Fitting a small helical binder to human NEURL4

A protein surface that mixes greasy, polar and charged groups poses a chemical problem. Covering the greasy ones is favorable, but burying their polar neighbors costs energy unless new partners replace the lost water. Here a 93-residue minibinder faces such a patch of strands and loops on human Neuralized-like protein 4 (NEURL4).

Target sequence: TLEFLENHGKNILLSNGNRTATRVASYNQGIVVINQPLVPQLLVQVRIDFLNRQWTSSLVLGVITCAPERLNFPASACALKRAAWLLRGRGVFHNGLKICEKFGPNLDTCPEGTILGLRLDSSGGLHLHVNGVDQGVAVPDVPQPCHALVDLYGQCEQVTIVNP

Starting binder sequence: SDALRLFFRARRIIEEGGDPEEALEEAKEAFELFIKEGNLEFAAFTAVVIVELLKKLGKDPEEIKKWIEIAIELAEKAGNKLLVRIARKLEKE

Predicted complex (target, then binder):
């Protein structure tokens, strides 16, 4: 029963049994976290429901390795300076620093209906999936436990957790 | 915008098990508005939704093929490779 945690960015409204997150104001304050940690063979998937193309940047996807229930979220995920591994645009970021310039597809261009997935492999590698297609290892050794995070930033106004 | 409102209403009708004929009418109207606005990405995605609705309603295969071709062309013009893959997947169903 994957759900978004009640602890989230202040511009988020949860609905659909906490499986849908909507950013209802501004362009930021849209961080949400999945309630269960990633374990090997768990595929967490979200569908992009609504985009507003007036902004140039879109959602950020990734993991945090600290306990999320009482975390104070910054205005954007890229401002997390510890315990974060993030996919933004084409790049991979760790604690605010770009560690890979070009990993996979450009998240800023994903259309509505795109299904984005995160999973850990048996070696602790973090994989990105796009519409069921594994894009490979974005981060080779993520500390566990970790939780999937989505930042409904800029263009991205709504995502919904979908089952594989 | 009016186009986005119609698009999301069509999707909600689909998700909630509502009348697919109503969803199709609203999706087609949204499509026309996205074209008028020059928003090729949303027009292409709306065309994909239209294809899914036409299939659900058992509509004419020639109409379905036409809308698939529209979706592919618009996605290519918008430079959206992922949306092209989504639209081409519909051809195989």
């Amino acid at each position: 029963t994957l759900e978004f945690l009640e602890n989230h960015g202040k511009n988020i409204l949860l609905s659909n049994g906490n499986r849908t997150a909507t950013r209802v104001a501004s362009y930021n304050q849209g961080i949400v976290v999945i309630n269960q940690p990633l374990v090997p063979q768990l595929l967490v998937q979200v569908r992009i429901d609504f985009l507003n193309r007036q902004w140039t940047s879109s959602l950020v996807l990734g993991v945090i390795t600290c306990a999320p229930e009482r975390l104070n979220f910054p205005a954007s995920a890229c401002a997390l300076k510890r315990a974060a591994w993030l996919l933004r645009g084409r790049g991979v970021f760790h604690n605010g620093l770009k560690i890979c310039e070009k990993f996979g597809p450009n998240l800023d261009t994903c259309p509505e209906g795109t299904i984005l997935g995160l999973r850990l492999d048996s070696s602790g590698g973090l994989h990105l999936h796009v519409n069921g297609v594994d894009q490979g290892v974005a981060v080779p050794d993520v500390p566990q436990p970790c939780h999937a995070l989505v930042d409904l930033y800029g263009q991205c106004e709504q995502v919904t957790i979908v089952n594989p | 915008s009016d186009a986005l409102r119609l698009f999301f209403r069509a999707r909600r009708i689909i998700e909630e098990g509502g009348d697919p004929e109503e969803a199709l009418e609203e999706a087609k109207e949204a499509f026309e508005l996205f074209i008028k606005e020059g928003n090729l990405e949303f027009a292409a995605f709306t065309a994909v939704v239209i294809v899914e609705l036409l299939k659900k309603l058992g509509k004419d295969p020639e109409e379905i093929k036409k809308w698939i071709e529209i979706a592919i062309e618009l996605a290519e013009k918008a430079g959206n490779k992922l949306l092209v893959r989504i639209a081409r997947k519909l051809e195989k169903e």

All structures here are computer models, and every effect on binding is predicted from them rather than measured. Each trial edits the working design, meaning the best one so far.

Q: Trial 1 changes the binder's Asn80 to Met, in a loop, and Arg85 to Ile, in helix 5. The starting design has no reliable placement on the target, so neither old residue has assignable contacts. Does this pair improve, impair or maintain predicted binding?

A: It likely maintains it, at the same poor level. Trading these two polar side chains for greasy ones still yields no convincing complex, and both edits are dropped.

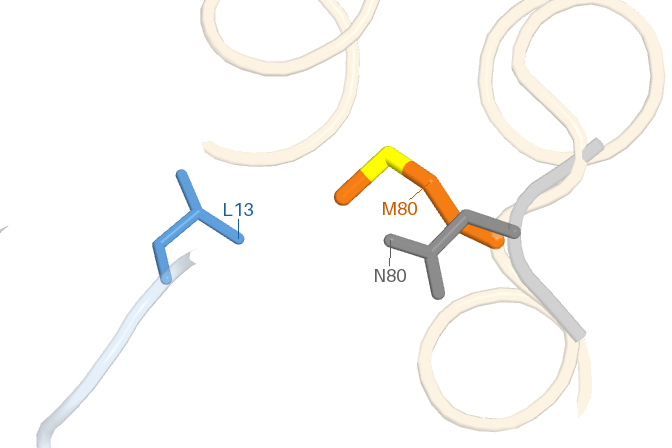
Asn80 to Met is shown near target Leu13, with the old binder laid onto the new pose, the old side chain gray, the new one orange and the target residue blue. Here and below, any dashes link polar atoms that lie close in one sampled model; the description keeps to bonds found in a majority of the models.

Q: Trial 2 changes the binder's Arg9 to Glu in helix 1, Glu25 to Lys and Glu26 to Lys in helix 2, and Val49 to Leu in helix 3, again with no old contacts to consult. True or false: predicted binding falls below that of the working design.

A: False; it is predicted to bind better, and all four edits enter the working design. None of the new residues steadily touches the target. They may act through the binder's fold or charge distribution, but the credit cannot be divided among them.

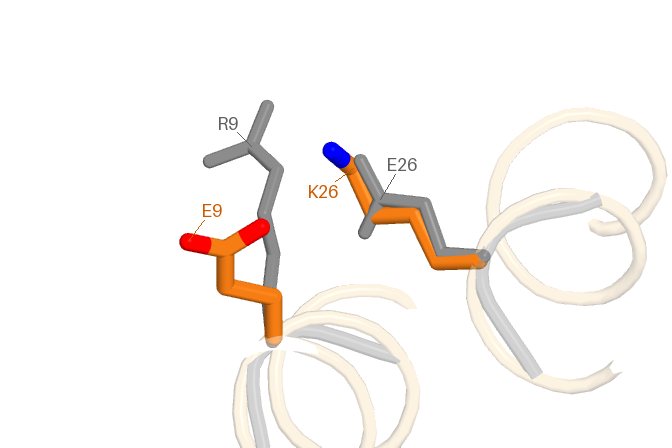
Arg9 to Glu and Glu26 to Lys are shown with the old binder laid onto the new pose and no target residue near enough to draw.

Q: Trial 3 changes Phe45 to Trp and Leu49 to Val, both in binder helix 3. Phe45 rests against target Leu13 and Val24, while Leu49 has no lasting target contact. Is this variant a stronger or a weaker candidate for binding?

A: Weaker, by prediction, and it is set aside. The binder no longer has a dependable pose. The larger tryptophan ring may fit poorly against Leu13 and Val24, though the shorter side chain at position 49 could also be responsible.

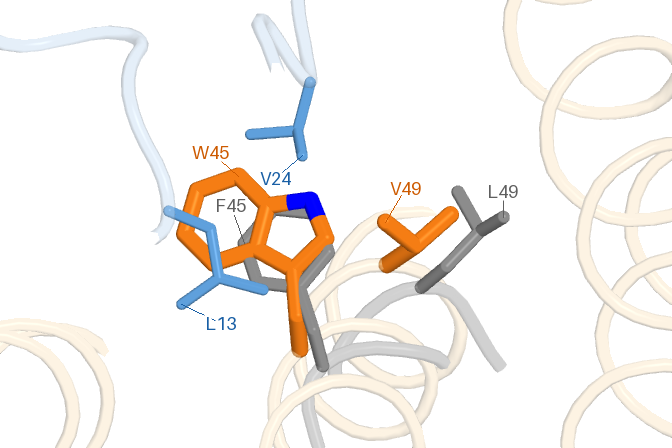
Phe45 to Trp and Leu49 to Val are shown with target Leu13 and Val24.

Q: Trial 4 pairs Leu49 to Val with Glu15 to Tyr in binder helix 1. Glu15 hydrogen-bonds to the backbone of target Ser26. Is predicted binding lost?

A: No, it is roughly preserved, and the working design stays as it is. Tyr15 lies against target Phe50 and Asn52 and hydrogen-bonds to Asn52 and Glu157. The pose shifts: binder Arg11 meets target Phe50 and forms a salt bridge with Glu157, and binder Phe8 moves from Glu157 to Gln158. Meanwhile, binder Leu4 and Phe7 leave target Phe50 and Val24, respectively. The gains and losses appear to cancel.

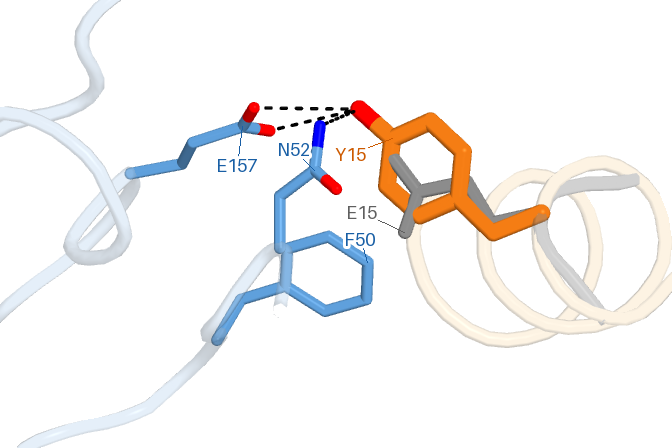
Glu15 to Tyr is shown with target Phe50, Asn52 and Glu157, the old binder overlaid on the new pose.

Q: Trial 5 changes Thr46 to Ala, Val48 to Ala and Leu49 to Val in binder helix 3. None of the three old residues holds on to the target. Is the binder expected to bind any differently?

A: Yes, more weakly, so the edits are discarded. The model cannot place this variant with confidence. Trimming three nearby side chains may loosen the support for helix 3, which presents Phe45 to the target.

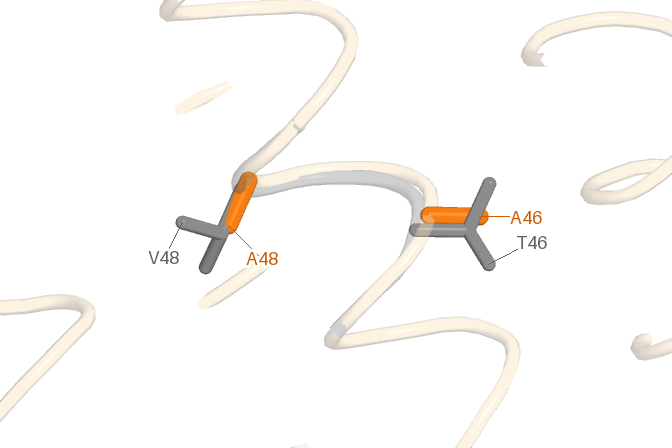
Thr46 to Ala and Val48 to Ala are shown with the old binder overlaid on the new pose and no target residue in range.

Q: Trial 6 changes Leu82 to Tyr and Arg85 to Glu in binder helix 5. Leu82 only grazes target His8, and Arg85 has no regular partner on the target. Is this version a better predicted binder than the working design?

A: Yes, it is predicted to be far better, and both edits are kept. Tyr82 settles against target Leu13, while Glu85 makes no steady contact. A broad ring covering a greasy side chain is a plausible source of the gain, although the charge reversal at position 85 may contribute.

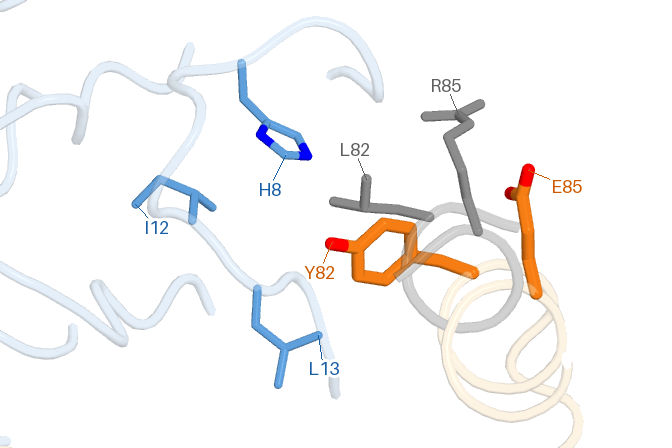
Leu82 to Tyr and Arg85 to Glu are shown with target His8, Ile12 and Leu13.

Q: Trial 7 changes the binder's Leu4 to Phe in helix 1, Glu41 to Asn in helix 3 and Tyr82 to Trp in helix 5. Leu4 touches target Phe50, and Tyr82 covers target Leu13. Glu41 sits against target Ser15 and hydrogen-bonds to the backbone of Asn16. Do these edits improve, impair or maintain predicted binding?

A: They likely impair it greatly, and none is carried forward. No trustworthy pose remains. Asparagine is shorter than glutamate and uncharged, so it may fail to replace the contacts of Glu41, but this trial alone cannot clear the two enlarged side chains of blame.

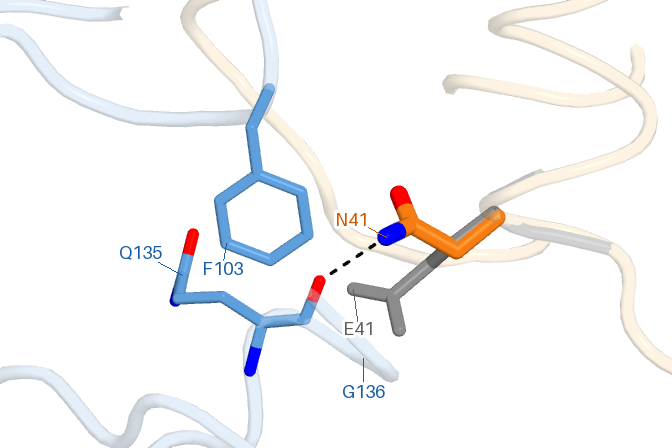
Glu41 to Asn is shown with target Phe103, Gln135 and Gly136, the old binder laid onto the new pose.

Q: Trial 8 changes Arg11 to Trp and Arg12 to Gln in binder helix 1. Arg11 hydrogen-bonds to the backbone of target Val24, and Arg12 forms a salt bridge with target Glu157. True or false: the binder is no longer predicted to bind as well as the working design.

A: True, predicted binding is far poorer, and both arginines stay. The variant finds no reliable seat on the target. Glutamine cannot supply a charge to pair with Glu157, and rigid tryptophan is a poor mimic of flexible arginine, so either edit could explain the decline.

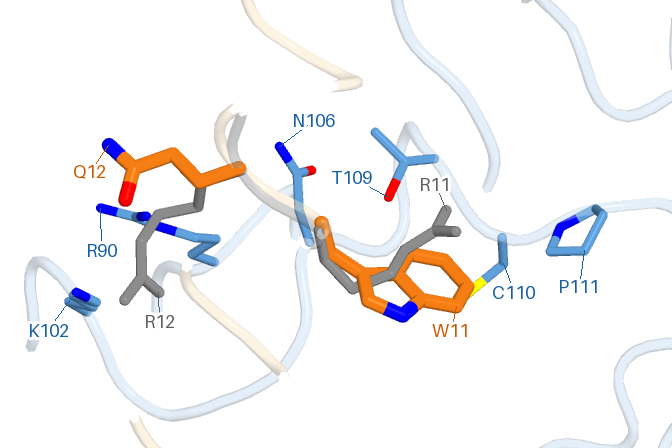
Arg11 to Trp and Arg12 to Gln are shown with target residues including Arg90, Lys102 and Asn106, the old binder laid onto the new pose.

Q: Trial 9 combines Leu49 to Val in binder helix 3 with Lys81 to Arg and Ile86 to Leu in helix 5. None of the old residues consistently touches the target. Does this make a stronger or a weaker candidate?

A: Weaker, the prediction suggests, and the edits are dropped. The new residues also lack steady target contacts, yet the interface changes. Binder Glu41 and Asn80 lose hydrogen bonds to the backbones of target Asn16 and Leu14, and binder Tyr82 leaves target Leu13. Binder Arg11 gains packing with target Val24 and a hydrogen bond to the backbone of target Arg23, but also nears that residue's positive charge. Small changes within the binder may be altering how its helices meet the target.

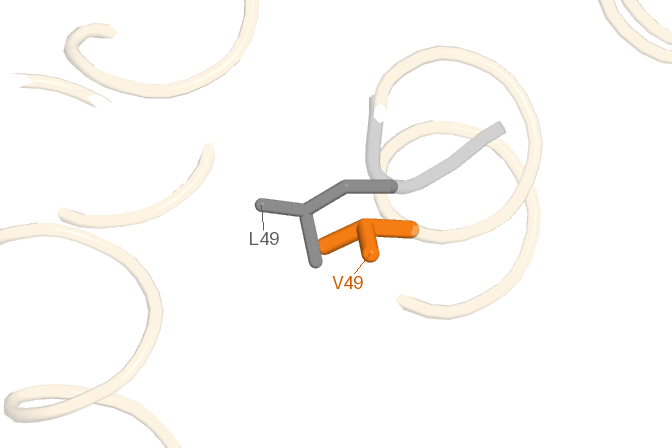
Leu49 to Val is shown with no target residue close enough to draw.

Q: Trial 10 makes Leu49 to Val alone, shortening this helix 3 side chain that has no steady target partner. Is predicted binding lost?

A: Yes, in part: predicted binding declines, so Leu49 stays. Val49 has no steady target contact either, but binder Glu41 again loses its hydrogen bond to the Asn16 backbone. This isolates a preference for leucine, perhaps because it fills space within the binder better or suits a helix better than valine does. In trial 4, Tyr15 may have offset a similar cost.

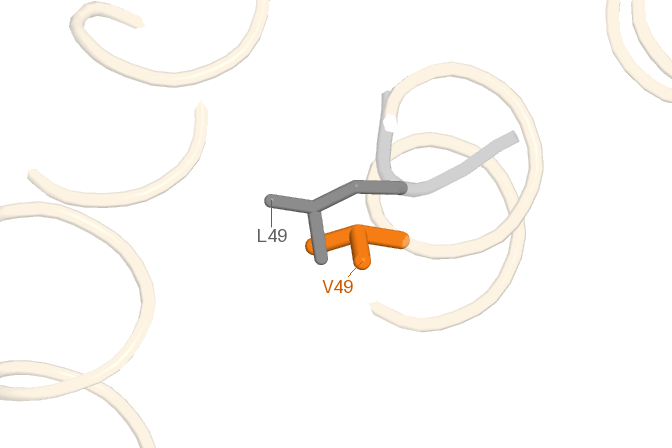
The single edit Leu49 to Val is shown with no target residue in range.

Q: Trial 11 changes the binder's Leu4 to Phe, Phe45 to Tyr and Tyr82 to Trp, in helices 1, 3 and 5. Leu4 touches target Phe50, Phe45 touches target Leu13 and Val24, and Tyr82 also touches Leu13. Is binding expected to differ from that of the working design?

A: Yes, it is predicted to be far stronger, and all three edits are adopted. Phe4 reaches target Gln158 as well as Phe50, while Tyr45 and Trp82 keep their predecessors' partners. Binder Phe42 gains contact with target Ser15. Binder Phe7 leaves target Val24, and binder Glu15 and Glu41 lose their hydrogen bonds to the target backbone.

Broader aromatic packing may outweigh those losses. Phe4 and Trp82 also appear in trial 7, so the gulf between the two outcomes lies with Asn versus Glu at position 41, Phe versus Tyr at position 45, or both.

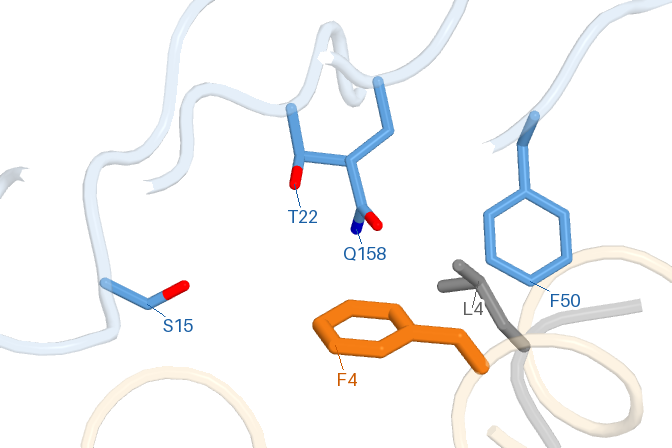
Leu4 to Phe is shown with target Ser15, Thr22, Phe50 and Gln158.

Q: Trial 12 changes Lys25 to Glu in binder helix 2 and Tyr45 to Phe in helix 3. Lys25 has no lasting target contact, while Tyr45 lies on target Leu13 and Val24. Is this version a better predicted binder?

A: No, it is predicted to be poorer, and neither edit is kept. Phe45 touches the same two residues, and Glu25 has no steady partner. Binder Trp82 loses target Leu13 as Glu41 moves against it, binder Arg12 stops packing against target Asn52, and binder Arg11 approaches the like charge of target Arg23. The tyrosine hydroxyl may help position the binder, but its removal cannot be separated from the charge reversal.

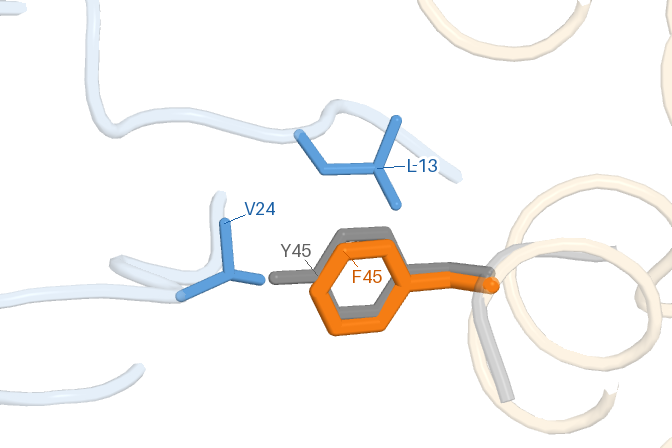
Tyr45 to Phe is shown with target Leu13 and Val24.

Q: Trial 13 changes Val48 to Ile in binder helix 3, where the valine makes no regular target contact. Does this improve, impair or maintain predicted binding?

A: It likely maintains it, and the working design keeps Val48. Ile48 makes no steady target contact either, and the binder seems to accommodate the extra carbon without benefit.

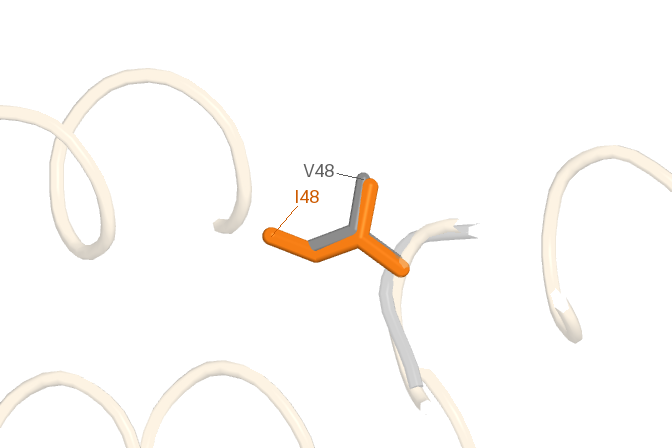
Val48 to Ile is shown with no target residue near enough to draw.

Q: Trial 14 changes the binder's Arg12 to Lys, Tyr45 to Ile and Trp82 to Asp, in helices 1, 3 and 5. Arg12 lies against target Asn52 and pairs with Glu157. Both aromatic residues cover target Leu13, and Tyr45 also covers Val24. True or false: predicted binding falls below that of the working design.

A: True, it is predicted to bind far less well, and the edits are rejected. Lys12 only brushes target Asn52 and Gln54, with no salt bridge. Ile45 retains Leu13 alone, and Asp82 just skims target His8. Binder Phe42 and Leu83 lose target Ser15 and Leu13, respectively. Binder Arg5 gains target Phe50 and a salt bridge to Glu112, and binder Arg11 meets target Ala25, but these apparently cannot make up for the thinner cover on the greasy patch and the lost pairing with Glu157.

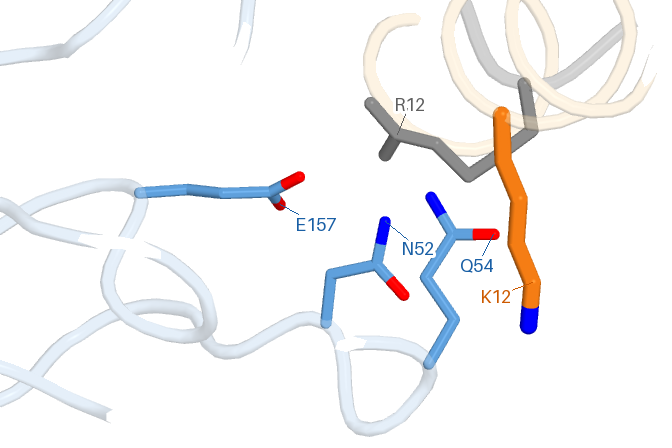
Arg12 to Lys is shown with target Asn52, Gln54 and Glu157.

The best design overall comes from trial 11. It has a confidently modelled interface and is predicted to bind far better than the start. It carries Leu4 to Phe, Arg9 to Glu, Glu25 to Lys, Glu26 to Lys, Phe45 to Tyr, Val49 to Leu, Leu82 to Trp and Arg85 to Glu.

Final binder sequence: SDAFRLFFEARRIIEEGGDPEEALKKAKEAFELFIKEGNLEFAAYTAVLIVELLKKLGKDPEEIKKWIEIAIELAEKAGNKWLVEIARKLEKE

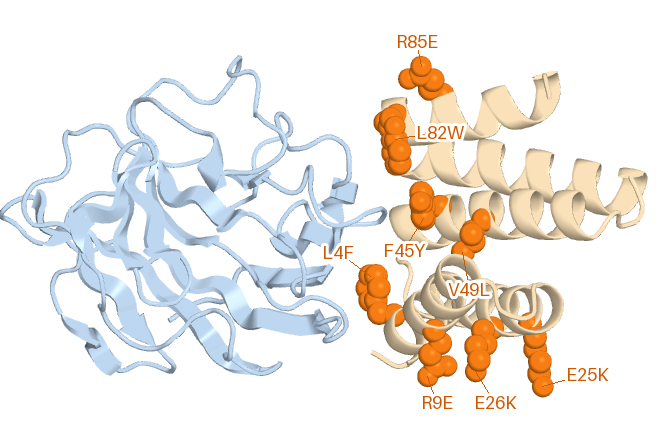
The final complex is shown with the target pale blue, the binder pale orange and the side chains that differ from the start as orange spheres.

The predictions favor a binder that covers two greasy areas of NEURL4 with aromatic rings. In the first, binder Phe42, Tyr45, Trp82 and Leu83 gather on target Leu13, with Phe42 and Tyr45 also covering Val24. In the second, binder Phe4 and Phe8 lie on target Phe50. Long, charged side chains complete the interface: binder Arg12 pairs with target Glu157, and binder Glu41 rests against target Ser15. Away from the contact surface, leucine is favored over valine at binder position 49.

The predictions disfavor variants that replace both Arg11 and Arg12, trim several side chains in helix 3, or carry Asn41, Asp82, or Trp or Ile at position 45. Those warnings come from grouped edits, so each is less certain on its own than the preference for Leu49.